Q: How does a binder grip a site made largely of loops, where greasy methionines lie among glycines, prolines and exposed backbone groups that need hydrogen-bond partners? The target is a bacterial metal-binding protein.

Target sequence: MPDTSSAAGPQMTVYRSTSCGCCTQWGAHIASAGFRIDDHVTEDMNDVKQEHGVSSQQASCHTADVEGFVIEGHVPASAIQRLLRERPNIRGLAVPGMPMSSPGMEVPGVEAEPFEVLAINHDGTTSVFARY

Starting minibinder: RISDEEFERIVERLRRIFENMGYDDFTAVPLSDNTVLFYMPGHGAYFLYDARENRLYWLDKNALLQ

Predicted complex (target, then binder):
Amino acid sequence: MPDTSSAAGPQMTVYRSTSCGCCTQWGAHIASAGFRIDDHVTEDMNDVKQEHGVSSQQASCHTADVEGFVIEGHVPASAIQRLLRERPNIRGLAVPGMPMSSPGMEVPGVEAEPFEVLAINHDGTTSVFARY
Amino acid sequence: RISDEEFERIVERLRRIFENMGYDDFTAVPLSDNTVLFYMPGHGAYFLYDARENRLYWLDKNALLQ
């Protein structure tokens, strides 16, 4: 797959609808970690999720792709970096919904609460990839 | 049923999050002991907050009819 050689970090394609603004804050978090964001606004998020193997139980407000791995939802940059480092034989990572302490959902002065990042296996099952 | 005090805290917390998402107005309706529906009329967007999970879900408006 060709990539532009002008960027220092890995490129991530993010798909979102116009009605969902939550990826803006998540995108800033990801960009601050060195990822190059290629933002794709589409009306057909269900098609995007189907094409990337994201089930309704795994679904969040946006779906991303990085180096062939699916990134569903507000996945922390550190989990994505570990994924790219270890490159396990999985489809990708998901944070279902939008946990209130996940990247992009933080509110200043509110204590962070734990959440999990799930690995999406190729057969559609999930397991815990990381805990935050 | 979510207490009035808890409901007010949820709405105020979520207001700040929705403002960061670019939403300038919403209606909030408690649906159950632990869930609050948020509706963004200018955008046709629905969100469900689950207080037990402390998690927000983006919903298609058609999913609310099922």

A: The starting design offers a strand and a helix. On its fourth strand, Asn54 and Leu56 pair backbone to backbone with target Met100 and Met98. Its first helix lies across target Gly21, Cys22, Met100, Met105 and Val107. All structures and binding outcomes here are computed, and none has been checked by experiment.

Q: What does changing binder Tyr23 to Trp do?

A: Predicted affinity stays about level. This loop tyrosine hydrogen-bonds to the backbone of target Ser19, whereas tryptophan rests against Ser19, Cys20 and Gly21. Binder Met21 also loses touch with target Met105. The gains and losses may cancel, and the starting design remains the running best.

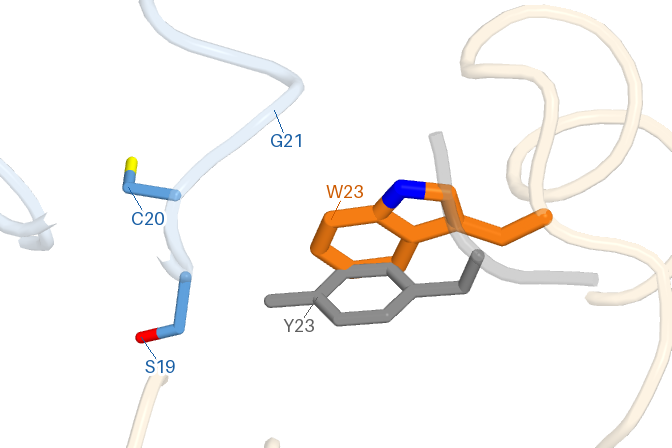
Tyr23 to Trp, with the old side chain gray, the new one orange, and target Ser19, Cys20 and Gly21 blue. Here and below, any dashes link polar atoms that lie close in one sampled model; the text follows the consensus of the predictions, so the two can differ.

Q: How about Ile17 to Val together with His43 to Asn?

A: The pair makes a better predicted binder, and both substitutions are kept. On the helix, isoleucine reaches target Met100, Met105 and Val107, while the shorter valine meets only Met100. Binder loop residue 43 just grazes target Ser19 in either form. These contacts do not explain the gain, and neither substitution can claim it alone.

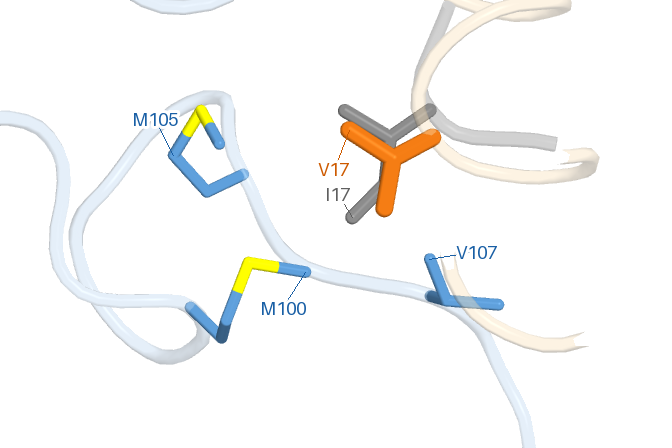
Ile17 to Val beside target Met100, Met105 and Val107.

Q: And Met21 to Phe with Ala63 to Gly?

A: Predicted affinity rises, making this the running best. Like methionine, the helix phenylalanine touches target Gly21, Cys22 and Met105, and its rigid ring may cover that patch more effectively. Binder residue 63, on the fifth strand, has no lasting target contact either way. Elsewhere, binder Val17 picks up target Met105, and binder Asp60 loses a hydrogen bond to target Asn46. The gain belongs to the pair.

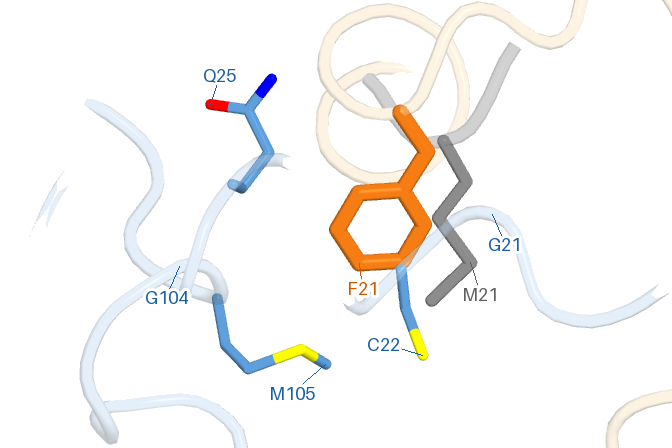
Met21 to Phe among target Gly21, Cys22, Gln25 and Met105.

Q: What happens with Tyr57 to Asn?

A: There is little change in predicted affinity, so tyrosine stays. Its ring, on the fourth strand, lies against target Gly97, while asparagine only brushes Gly97 and Met98. That ring contact seems to contribute little.

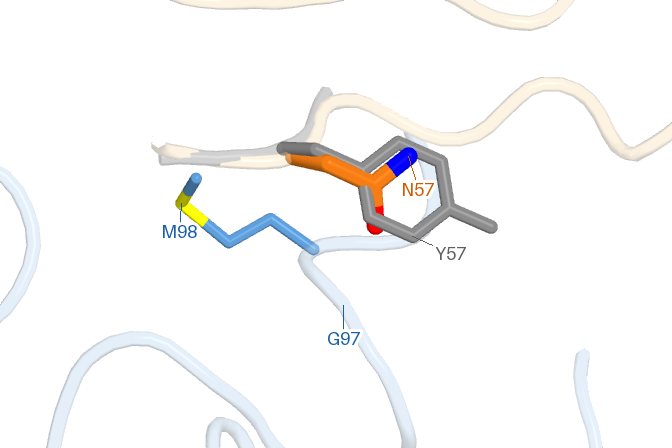
Tyr57 to Asn near target Gly97 and Met98.

Q: The next trial combines Val17 to Tyr and Arg55 to Met. How does it fare?

A: It is a poorer predicted binder and is set aside. Tyrosine contacts target Met100 and Val107 in place of Met105. On the fourth strand, methionine still lies along target Met98 and Pro99 but cannot supply arginine's hydrogen bond to the Pro96 backbone. Binder Arg13 and Leu14 both lose target Met100, and binder Asn20 trades contact with target Gln25 for a hydrogen bond to the Glu106 backbone. The bulky ring, the missing arginine bond or both could be responsible.

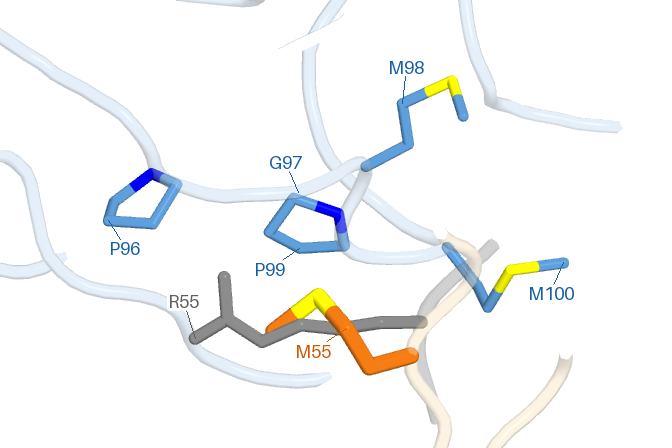
Arg55 to Met alongside target Pro96, Gly97, Met98 and Pro99.

Q: What about Leu56 to Gln?

A: Predicted affinity falls sharply, and leucine stays. It pairs with the backbone of target Met98 while its side chain nestles against Met98 and Met105. The glutamine variant cannot be placed reliably on the target, so its contacts are unknown. A polar amide between those methionines plausibly gives up water without finding replacement partners.

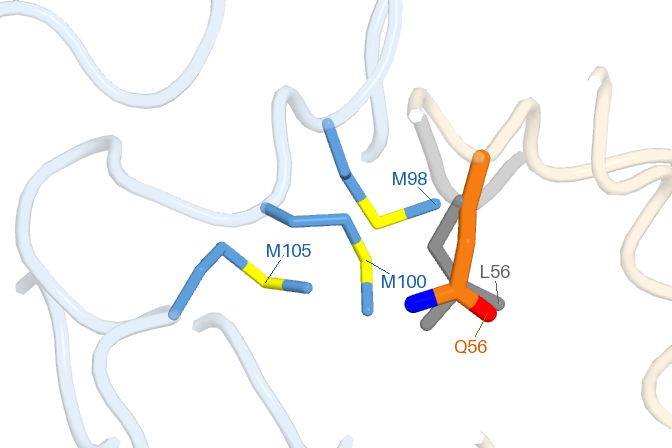
Leu56 to Gln with target Met98, Met100 and Met105.

Q: Suppose Phe21 goes to Arg and Tyr57 to Leu?

A: That gives a poorer predicted binder, and neither is kept. Arginine touches target Cys22 and Gln25 and hydrogen-bonds to the Gly104 backbone, but gives up Gly21 and Met105. Leucine only skims target Gly97 and Met98. Binder Asn20 also loses target Gln25, and binder Arg55 loses target Met98. Since Tyr57 proved replaceable earlier, losing the phenylalanine is the likelier cause, though this trial cannot separate them.

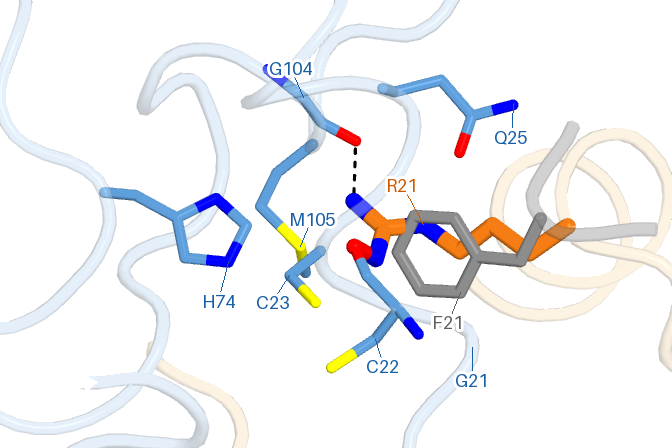
Phe21 to Arg among target Gly21, Cys22, Gln25, Gly104 and Met105.

Q: What comes of Arg16 to Ile?

A: Predicted affinity rises greatly, and this becomes the running best. Both side chains reach from the helix to target Val107, so the contacts alone do not explain it. A compact hydrocarbon may simply suit valine better than a long, flexible, charged side chain does.

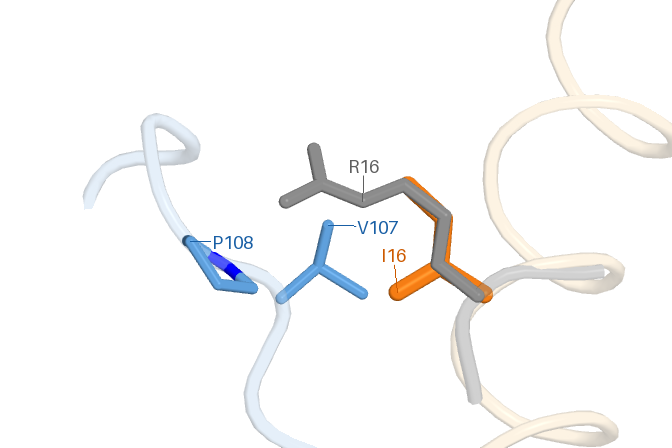
Arg16 to Ile next to target Val107 and Pro108.

Q: And Arg55 to Leu?

A: The result is a much poorer predicted binder, so arginine remains. Leucine keeps target Met98 and Pro99 but loses Gly97 and the hydrogen bond to the Pro96 backbone. Binder Gln66 loses target Ser60, and a new bond from binder Asn43 to the target Ser19 backbone does not compensate. Nonpolar contact alone appears insufficient here.

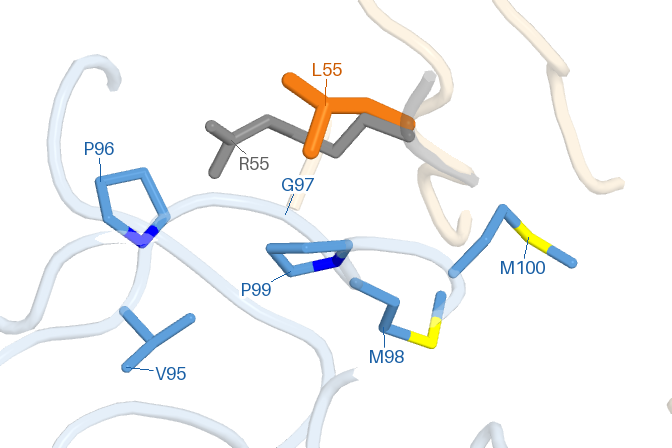
Arg55 to Leu against target Pro96, Gly97, Met98 and Pro99.

Q: How does Arg13 to Lys with Ala45 to Gly turn out?

A: Predicted affinity falls steeply, and both are dropped. In the running best, Arg13 on the helix leans on target Met100 and forms a salt bridge with Glu113. Lysine retains Met100 but not the bridge, although binder Asn54 gains packing against target Glu113. On the third strand, glycine loses alanine's faint touch on target Ser19 and could loosen the sheet. Either substitution might contribute.

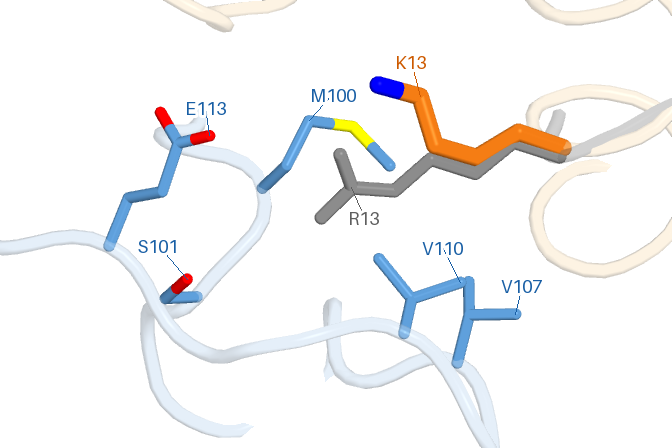
Arg13 to Lys near target Met100, Val110 and Glu113.

Q: What does Tyr49 to Phe do?

A: It leaves predicted affinity about where it was, and the running best stands. Either ring on the third strand meets target Met100, suggesting that the hydroxyl is dispensable. Binder Asn43 gains a hydrogen bond to the target Ser19 backbone without evident benefit.

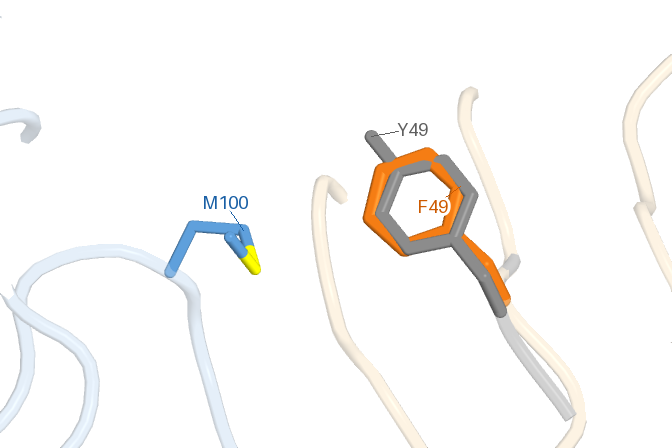
Tyr49 to Phe beside target Met100.

Q: And changing Val17 back to Ile?

A: The two are comparable predicted binders, so valine is retained. Isoleucine adds target Met100 and Val107 to the Met105 contact, and binder Arg13 gains target Val110. Touching more residues need not help. This hints that Asn43 mattered in the earlier pair, but the surrounding design has changed since then.

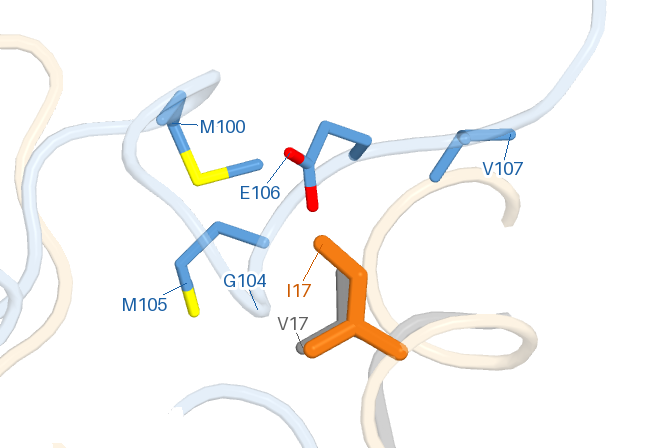
Val17 to Ile among target Met100, Met105 and Val107.

Q: What follows from Arg55 to Ala?

A: Predicted affinity falls a long way, and alanine is rejected. It reaches only target Pro99, losing Gly97, Met98 and the Pro96 hydrogen bond, while binder Gln66 loses target Ser60. Methionine, leucine and alanine all lack arginine's donor groups, which supports a role for that bond.

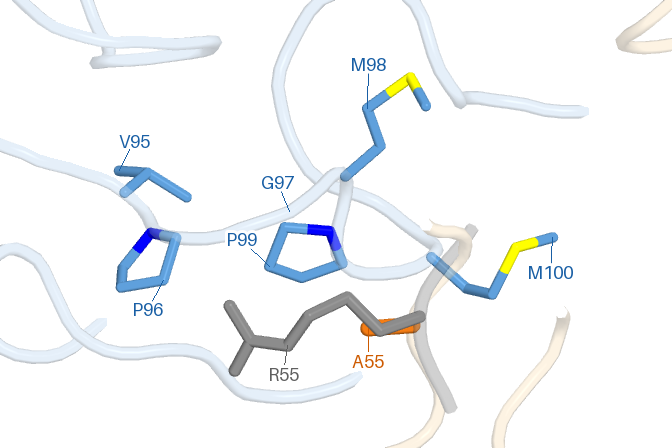
Arg55 to Ala alongside target Pro96, Gly97, Met98 and Pro99.

Q: How about Phe21 to Gln?

A: This is a far poorer predicted binder, and phenylalanine stays. In the running best, the ring spans target Gly21, Cys22, Met98 and Met105. Glutamine keeps Gly21 and Cys22 but neither methionine, and binder Asn20 stops packing against target Gln25. Nonpolar reach to the methionines seems to be what the ring provides.

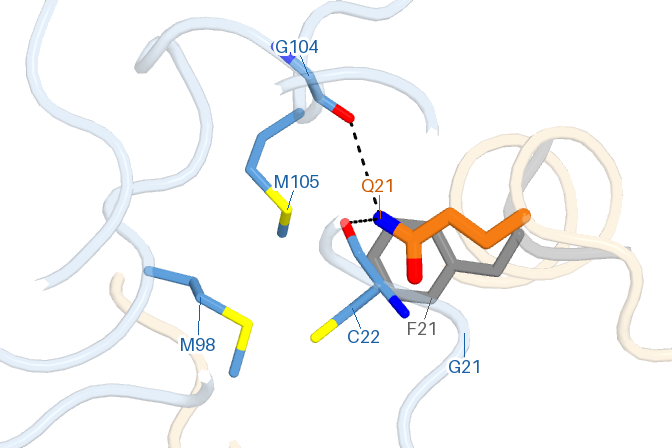
Phe21 to Gln with target Gly21, Cys22, Met98 and Met105.

Q: What about Arg13 to Lys by itself?

A: Predicted affinity falls heavily, so arginine is kept. Lysine touches target Met100 and Val110 but again misses the Glu113 salt bridge. Binder Val17 shifts from target Met105 to Met100, and binder Asn20 and Gln66 lose their packing on target Gln25 and Ser60. Lysine therefore does harm without the Ala45 substitution. Positive charge is not enough, probably because the bridge needs arginine's longer reach and broad guanidinium group.

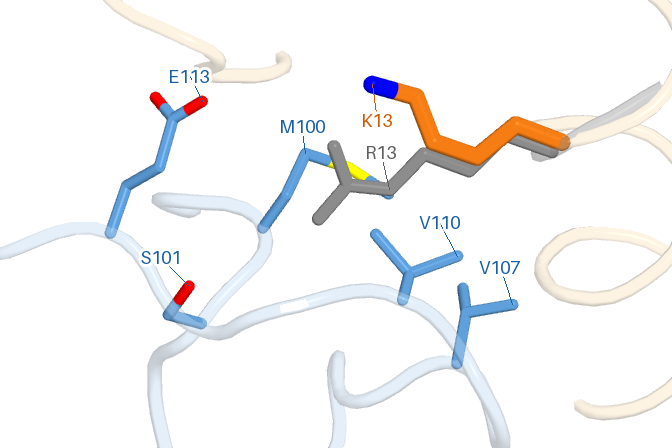
Arg13 to Lys with target Met100, Val107, Val110 and Glu113.

Q: And Leu14 to Ile?

A: It makes a poorer predicted binder and is not carried forward. Both isomers touch target Met100. Binder Arg13 and Tyr23 even gain hydrogen bonds to the backbones of target Met100 and Gly21, respectively, and binder Phe21 reaches target Gln25. The contacts do not account for the loss, though isoleucine's branching near the backbone may suit this helix position less well.

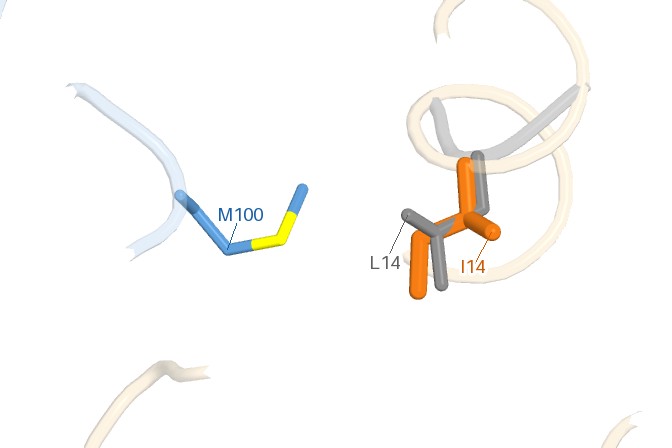
Leu14 to Ile beside target Met100.

Q: What happens with Arg13 to Pro plus Phe21 to Ile?

A: There is a large fall in predicted affinity, and neither is adopted. Proline loses target Met100 and the Glu113 bridge, only grazes Val107 and Val110, and may distort the helix. Isoleucine holds target Gly21 and Cys22 but misses Met98 and Met105. Binder Val17 gains target Met100, while packing on target Gln25 and Ser60 is lost. Both substitutions remove contacts that appear valuable, and their shares cannot be separated.

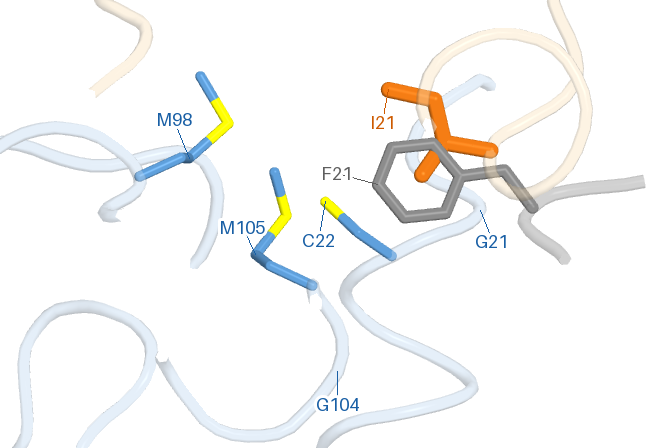
Phe21 to Ile among target Gly21, Cys22, Met98 and Met105.

Q: Which design is best overall?

A: The one from the Arg16 to Ile trial, which also carries Ile17 to Val, Met21 to Phe, His43 to Asn and Ala63 to Gly. It is a far better predicted binder than the start, with a confidently modelled interface.

Its sequence: RISDEEFERIVERLRIVFENFGYDDFTAVPLSDNTVLFYMPGNGAYFLYDARENRLYWLDKNGLLQ

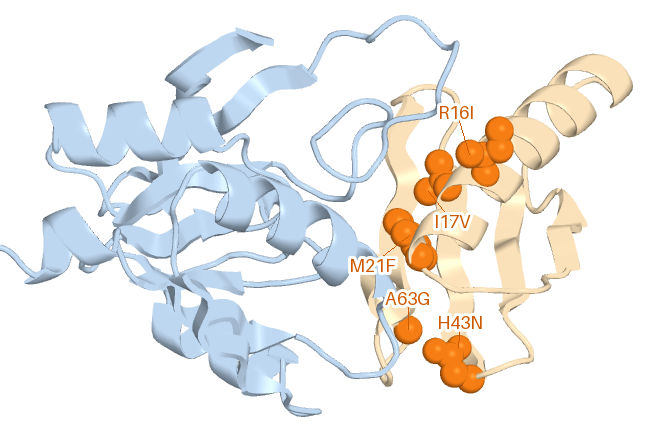
The final complex, with the target pale blue, the binder pale orange, and side chains that differ from the start as orange spheres.

Q: So what does this target want from a binder?

A: The predictions favor a strand that pairs with the backbone of target Met98 and Met100, through binder Leu56 and Asn54, surrounded by nonpolar side chains that cover the methionines. On the binder, that means leucine at 56 and 14 and phenylalanine at 21, with isoleucine at 16 against target Val107. They also favor binder Arg13, bridging to target Glu113, and binder Arg55, bonding to the target Pro96 backbone.

Other binder positions are more forgiving: valine or isoleucine at 17, tyrosine or tryptophan at 23, tyrosine or phenylalanine at 49, and tyrosine or asparagine at 57. The predictions argue against polar side chains at 21 and 56, arginine at 16, isoleucine at 14, nonpolar replacements for Arg55, and even lysine in place of Arg13.